The starting design is an 82-residue minibinder that lies along its target, a glutathione-dependent formaldehyde-activating enzyme from Gammaproteobacteria, mainly through its second helix. All structures here are predicted, and every change in binding is a computational model's judgement of those interfaces, not a measurement.

Target: MNESISGQCHCGSIQWTATLPHKRALNCHCNMCRSLSGADYSSWIVIPSEQFSIMFGHEYVTEYQATESFSKSFCKKCGSTVNCINDDKFPNHIYITKGNVSTHFNIPAEIQVFTKFKADWVEVDKNIPIFN

Starting design: GQSKEELEEQLELMLEELQEEKEEYQKELKEIEEKYEKKAEGADDDQEKRKALLESEDAEQFLVWRLIDFYDAYREFQRAAQ

This is the structural model for those sequences.
Amino acid sequence: MNESISGQCHCGSIQWTATLPHKRALNCHCNMCRSLSGADYSSWIVIPSEQFSIMFGHEYVTEYQATESFSKSFCKKCGSTVNCINDDKFPNHIYITKGNVSTHFNIPAEIQVFTKFKADWVEVDKNIPIFN
Amino acid sequence: GQSKEELEEQLELMLEELQEEKEEYQKELKEIEEKYEKKAEGADDDQEKRKALLESEDAEQFLVWRLIDFYDAYREFQRAAQ
Repeated sequence: MNESISGQCHCGSIQWTATLPHKRALNCHCNMCRSLSGADYSSWIVIPSEQFSIMFGHEYVTEYQATESFSKSFCKKCGSTVNCINDDKFPNHIYITKGNVSTHFNIPAEIQVFTKFKADWVEVDKNIPIFN
Repeated sequence: GQSKEELEEQLELMLEELQEEKEEYQKELKEIEEKYEKKAEGADDDQEKRKALLESEDAEQFLVWRLIDFYDAYREFQRAAQ
């Protein structure tokens, strides 16, 4: 039996599920991720696209194309990120923000990328592999 | 099937490929960084500097994801061979 995780936007209008196993769990400190989220870094669970489903509220999903290949889907009612895709660089996968998962789970970051652009006040776990 | 010696040979070849990819990654990264430095030196304002930074990051992402894919493939083969 495959485990699953579930989540929703802040207002609850969009609800989604994803089945495990995930492909990667990573923290990204690049300037794009920091800008798109408004947070010190983005914490992602990356899932094959066929394992991700929006169960309710598809009509509230709005998309912003940040680069030619990277897009962010968010709730038009509350602004919460739902998922991102990166078709050119990593097709057929969905990026889920870990903060929106509402079911209990324990999937810590497995890799860290672009820590050379991290915020000065952020400390990173040196035991987690870094790819810059 | 394959013998133990054949599997160990394949693991060694994959490790050699990973090291070659790391070396190529470093060379390409240096080229991208030099390009960005030149674009930033020629930029007229902060908006142009930011655009150059984001373009550099986008180019670096291709290198980083490619290296991670090799790392994952090596790890998966290593686990299967045990």

On that helix, binder E57 hydrogen-bonds to target N31 and to the backbone of N31 and M32. Binder V64, W65, L67, I68 and Y71 cover a largely hydrophobic patch that includes target L26, I111, V113, F114 and F131. Binder D58 forms a salt bridge with target K89, E60 with target K116, and both D69 and D72 with target R24. From the first helix, binder Y25 reaches target N132 and binder E33 pairs with target K116. Each round edits the working design, the best so far, and is compared with it.

Round 1 makes R50F/Q61S, and the modelled interface improves. F50 lightly touches target N31 as well as S35, while S61 gives up the glutamine's contact with target K89 and only grazes F114. Binder L54 gains target M32 and binder W65 gains target F90 and I111, although binder D58 loses its salt bridge. The smaller residue at 61 may let the helix settle differently, but neither edit is tested alone. Both enter the working design.

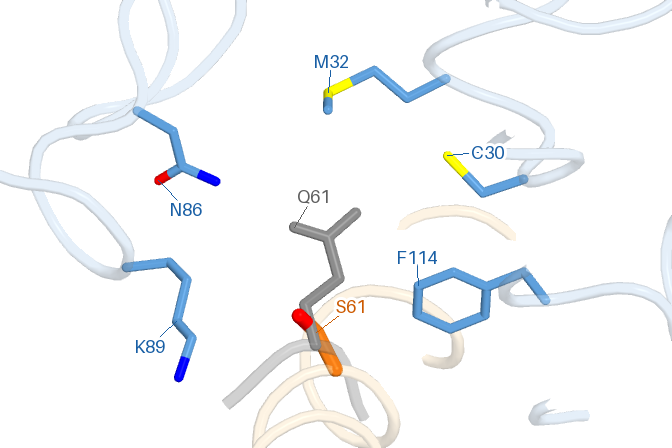
Q61S among target C30, M32, N86, K89 and F114, with the old side chain gray, the new one orange and target residues blue. Only one of the repeated predictions is pictured each time, with dashes for its possible hydrogen bonds; the text counts only contacts that most of the models share.

With L53T/I68V in round 2, the design is less likely to bind, by the model. T53 still meets target N31 and F117, and V68 still meets target I111 and F131. The partners do not explain the decline, though both side chains now offer less nonpolar surface. Neither edit is kept.

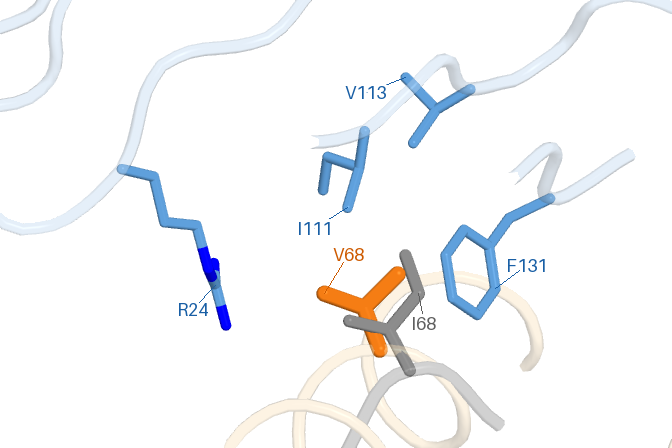
I68V with target R24, I111, V113 and F131.

Round 3 tries L67W/D72I, and the modelled interface deteriorates. W67 lies against target F131, as the leucine does. I72 cannot replace the aspartate's salt bridge to target R24 and hardly reaches it, a plausible cost of putting hydrocarbon opposite a positive charge. The pair is dropped.

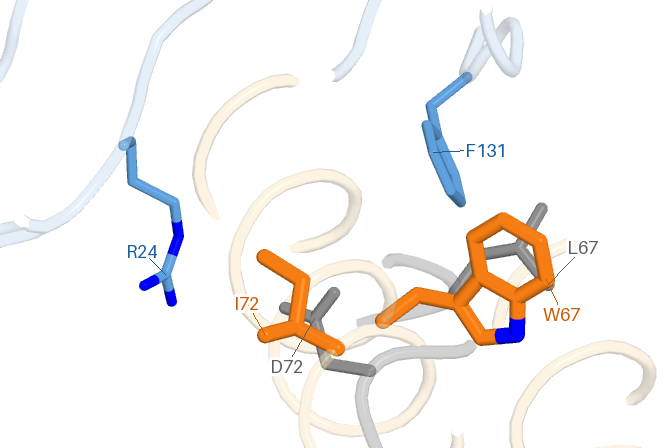
L67W and D72I with target R24 and F131.

L67W/I68V, in round 4, lowers the predicted likelihood of binding and is set aside. W67 again meets target F131, while V68 keeps F131 but loses target I111. Valine at 68 is shared with round 2, suggesting that it is too short to fill this part of the patch.

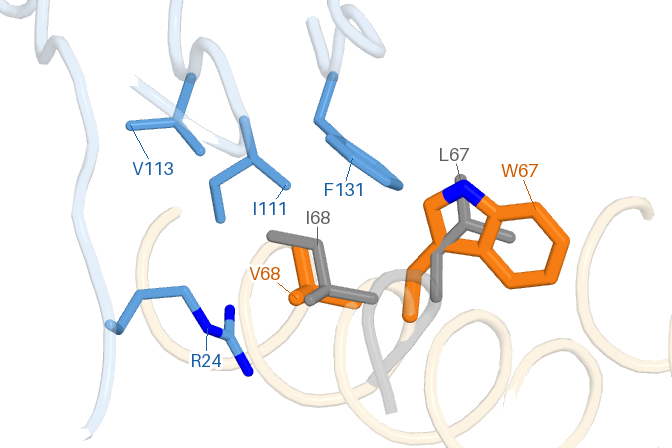
I68V and L67W with target R24, I111, V113 and F131.

Round 5 combines L29A/L67W, and the modelled interface improves. Position 29, on the first helix, only brushes target K116 before and after, and W67 sets a broader ring system against target F131. Binder Y25 gains a hydrogen bond to target K116 and binder E60 regains target F114, while binder L53 loses target F117. Both edits are carried forward. Their shares cannot be separated, but the result suggests that the companion edits caused the declines in rounds 3 and 4.

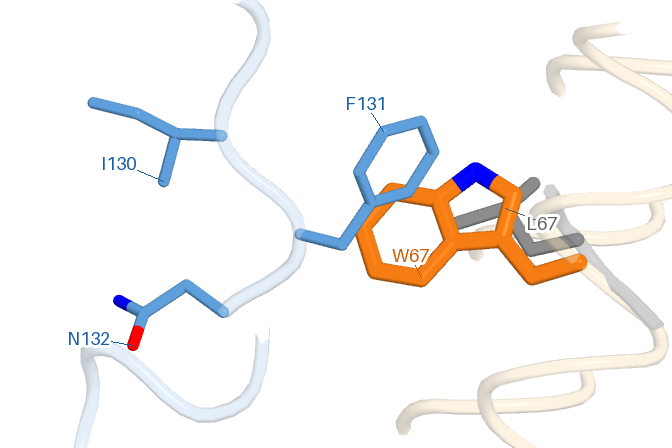
L67W with target I130, F131 and N132.

In round 6, E57M/S61A makes binding less likely, by the model. M57 retains contact with target C30, N31 and F117 but loses every hydrogen bond to N31 and M32. A61, like serine, just skims target F114. The missing carboxylate, an acceptor suited to backbone NH groups, is a likely cause. The working design stands.

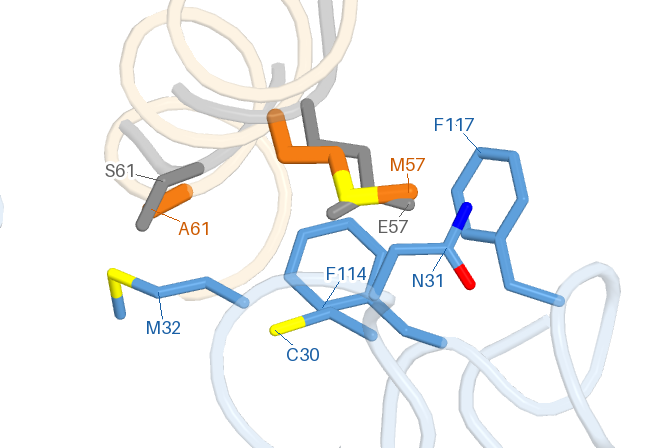
E57M and S61A with target C30, N31, M32, F114 and F117.

Round 7 introduces F50Y/E57D, and the modelled interface deteriorates. Y50 hydrogen-bonds to target S35, where phenylalanine simply rests against it. D57 preserves the hydrogen bonds to target N31 and M32 but, one methylene shorter, no longer reaches target C30 or F117. Length may therefore matter at 57 alongside charge. Neither edit is retained.

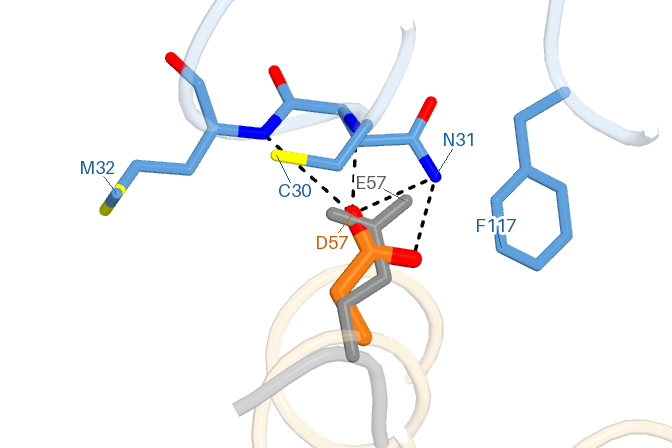
E57D with target C30, N31, M32 and F117.

E60F/D69A in round 8 leaves the modelled interface about as good as before. F60 trades a salt bridge to target K116 and contact with F114 for packing against K116 and F117. A69 gives up the aspartate's salt bridge, which in the working design is to target K89. New packing may offset the lost charge pairs, and the working design is unchanged.

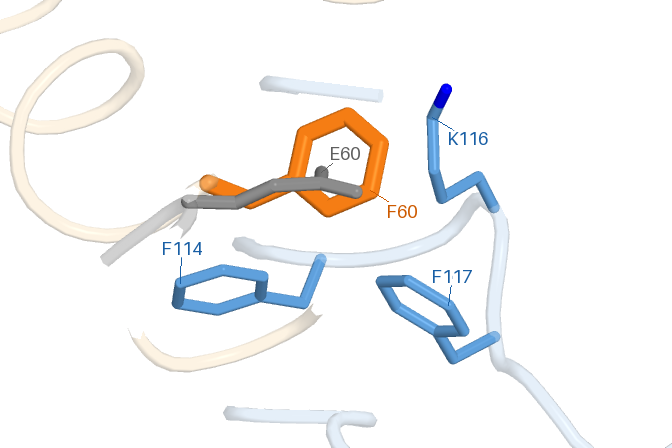
E60F with target F114, K116 and F117.

After S61A/W67Y in round 9, the model rates binding less likely. A61 sits more closely against target F114 and Y67 keeps target F131, but binder Y25 loses its hydrogen bond to target K116. The smaller ring or the absent serine hydroxyl could be responsible, and the contacts do not settle which. Both edits are discarded.

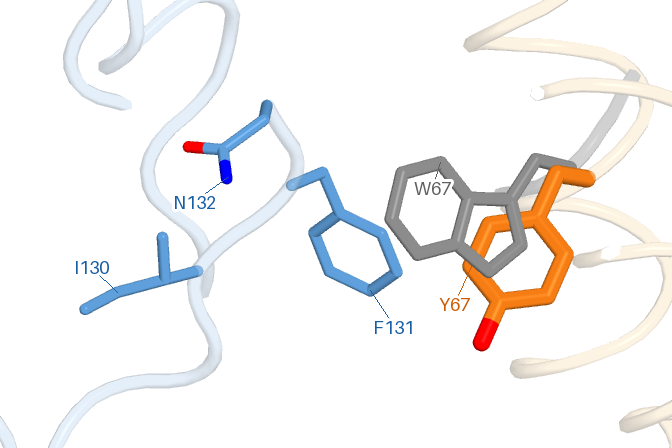
W67Y with target I130, F131 and N132.

Round 10 alters the first helix with Y25W/E33F, and the modelled interface deteriorates sharply. W25 leans on target N132 without the tyrosine's hydrogen bond to target K116. F33 loses the salt bridge to that same lysine and finds no lasting partner. Removing two polar partners of one charge together probably explains the large drop, and the pair is rejected.

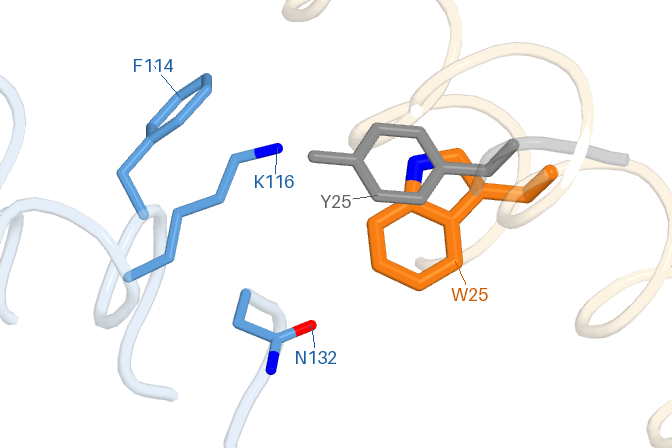
Y25W with target F114, K116 and N132.

Round 11, L53D/D69L, yields a design less likely to bind, by the model, and is not kept. D53 loses the leucine's contact with target N31, L69 loses the salt bridge to target K89, and binder W65 leaves target F90 and I111. Since round 8 tolerates losing D69, the lost packing is the likelier cause, though leucine at 69 may have its own cost.

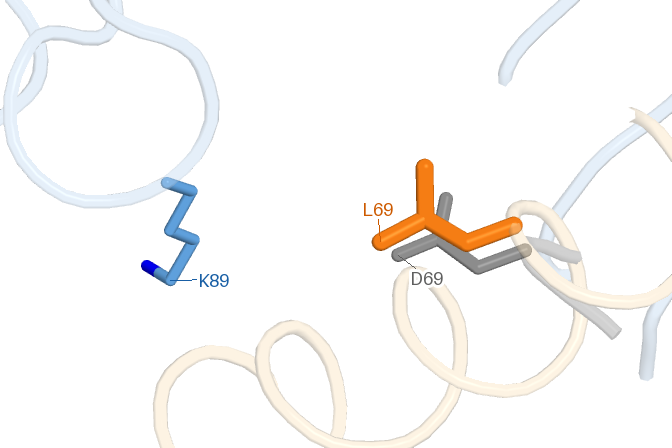
D69L with target K89.

With W67M/I68M in round 12, the modelled interface deteriorates greatly. M67 stays on target F131, but M68 leaves it, keeping target I111 and turning toward R24 and L26. Binder W65 again loses target F90 and I111. Flexible methionines seem to fit this patch less well than a rigid ring and a branched chain, and neither is adopted.

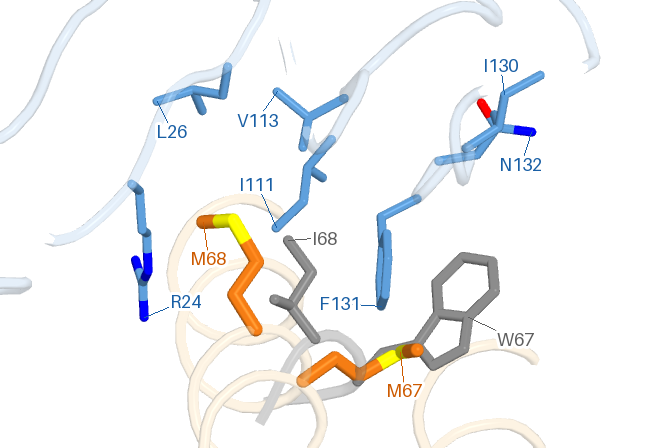
I68M and W67M with target R24, L26, I111, V113, I130, F131 and N132.

Round 13 tests A29E/E57D, and binding becomes less likely in the model. E29 adds a salt bridge to target K116, while D57 again keeps its hydrogen bonds but loses target C30 and F117. The repeat of round 7 strengthens the inference that aspartate is too short here. The working design stays as it is.

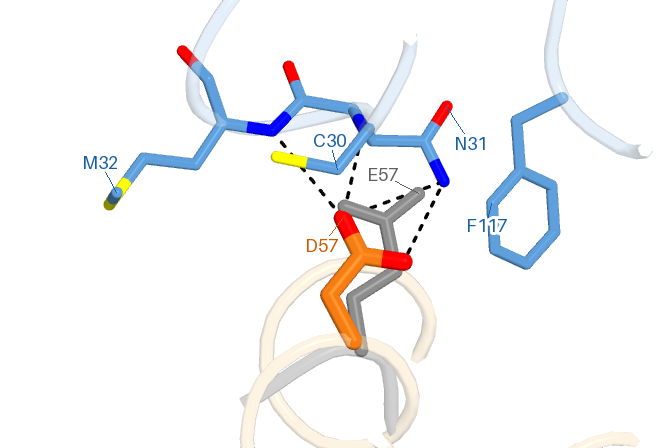
E57D with target C30, N31, M32 and F117.

Under Q2P/V64L in round 14, the modelled interface improves. Position 2, in a loop, has no lasting target contact as either residue. V64 touches only target F114 in the working design, whereas the longer L64 spans target V113, F114 and F131, making fuller hydrophobic packing the probable source of the gain. Binder S61 and Y25 also gain hydrogen bonds, to target K89 and the N132 backbone respectively, while binder D69 loses its salt bridge. Both edits join the working design.

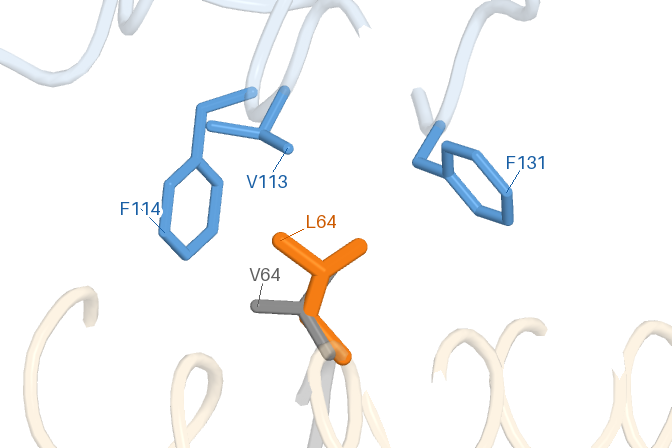
V64L with target V113, F114 and F131.

Round 15 makes I68R/Y71L, and the design is far less likely to bind, by the model. In the working design I68 covers target I111 and F131, and Y71 covers target P129 and F131. The variant cannot be placed reliably, so its contacts are unknown. A positive charge on a hydrophobic patch near target R24 would plausibly be disruptive. The edits are dropped.

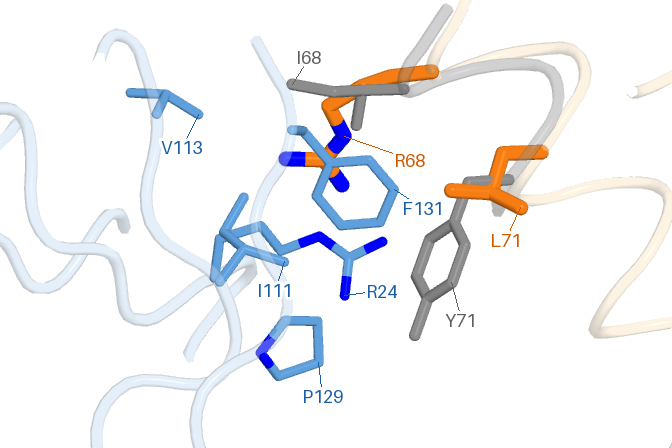
I68R and Y71L with target R24, I111, V113, P129 and F131.

D58W/Y71L, in round 16, brings a large deterioration of the modelled interface. W58 exchanges the salt bridge to target K89 for contact with target M32, T67 and F70, and L71 keeps target F131 but loses P129. Y71L is shared with round 15, hinting that the tyrosine's reach matters, though the bulk of W58 may contribute. Neither is carried forward.

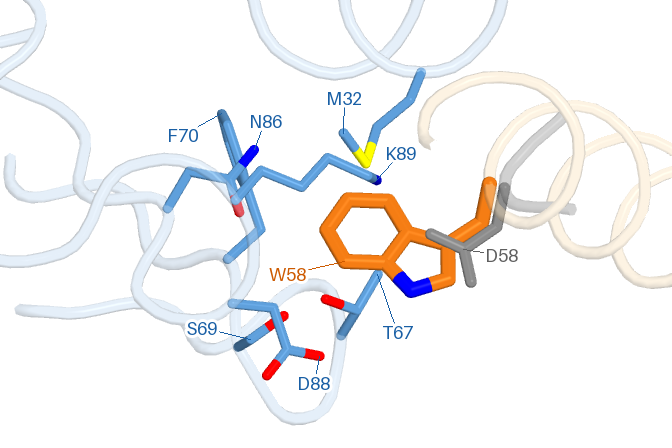
D58W with target M32, T67, S69, F70, N86, D88 and K89.

In round 17, E60K/Y71R makes predicted binding much less likely. K60 still touches target F114 but replaces the salt bridge to target K116 with a nearby like charge. R71 keeps target F131 and loses P129, as leucine does. Repulsion and the missing ring probably both count, and the pair is discarded.

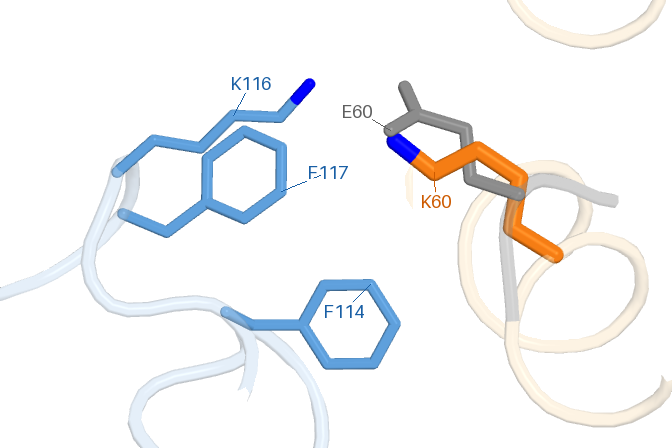
E60K with target F114, K116 and F117.

Round 18 applies E57T/F62E, and the modelled interface deteriorates. T57 touches target C30 and F114 and keeps a hydrogen bond to N31, but loses the backbone hydrogen bonds and F117. E62 gives up the phenylalanine's contact with target D88 and only grazes K89. The result fits a need for glutamate at 57, although F62E may share the cost. The working design is retained.

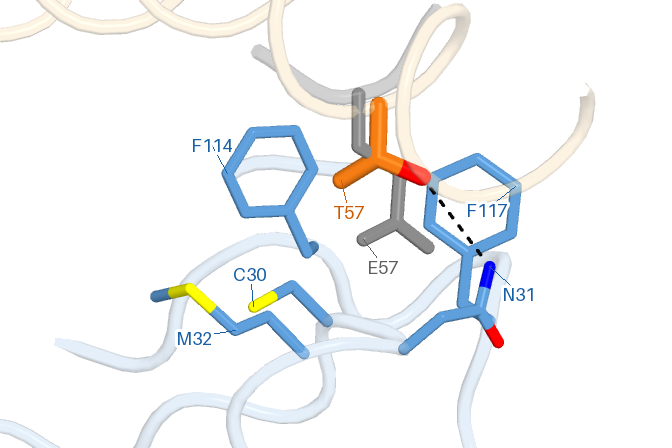
E57T with target C30, N31, M32, F114 and F117.

The best design overall comes from round 14 and carries Q2P/L29A/R50F/Q61S/V64L/L67W. Its interface is confidently predicted, and by the model it is far more likely to bind than the starting design.

Final design: GPSKEELEEQLELMLEELQEEKEEYQKEAKEIEEKYEKKAEGADDDQEKFKALLESEDAESFLLWRWIDFYDAYREFQRAAQ

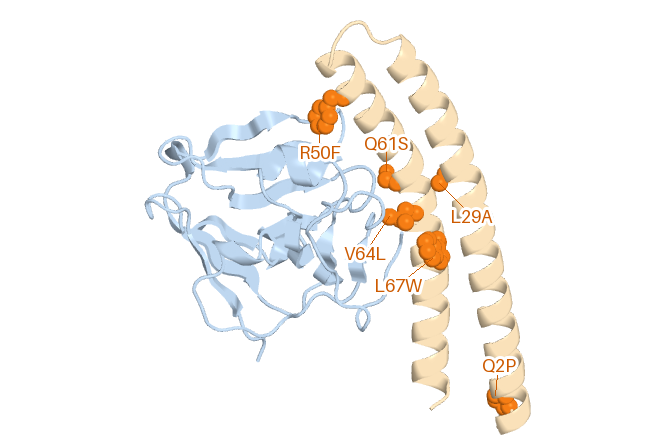
The whole final complex, with the target pale blue, the binder pale orange and the side chains that differ from the start as orange spheres.

Although edits were always tested in pairs, the predictions consistently favor a well-filled hydrophobic face over the target patch from L26 and I111 to P129 and F131. On the binder, that means leucine at 64, isoleucine at 68, tryptophan at 65 and 67, and tyrosine at 71. They also favor glutamate at binder 57, which both hydrogen-bonds to the target N31 and M32 backbone and reaches C30 and F117, with nonpolar F50, L53 and L54 nearby. Around the edge, the favored design gives the target's positive charges polar or acidic partners: binder Y25, E33 and E60 for K116, binder D58 and S61 for K89, and binder D72 for R24. The salt bridge from binder 69 appears dispensable, and position 60 seems to tolerate an aromatic ring. The predictions argue against shortening or neutralizing binder 57, placing valine, methionine or arginine at 68, removing the ring at 71, and either stripping target K116 of its first-helix partners or facing it with another positive charge.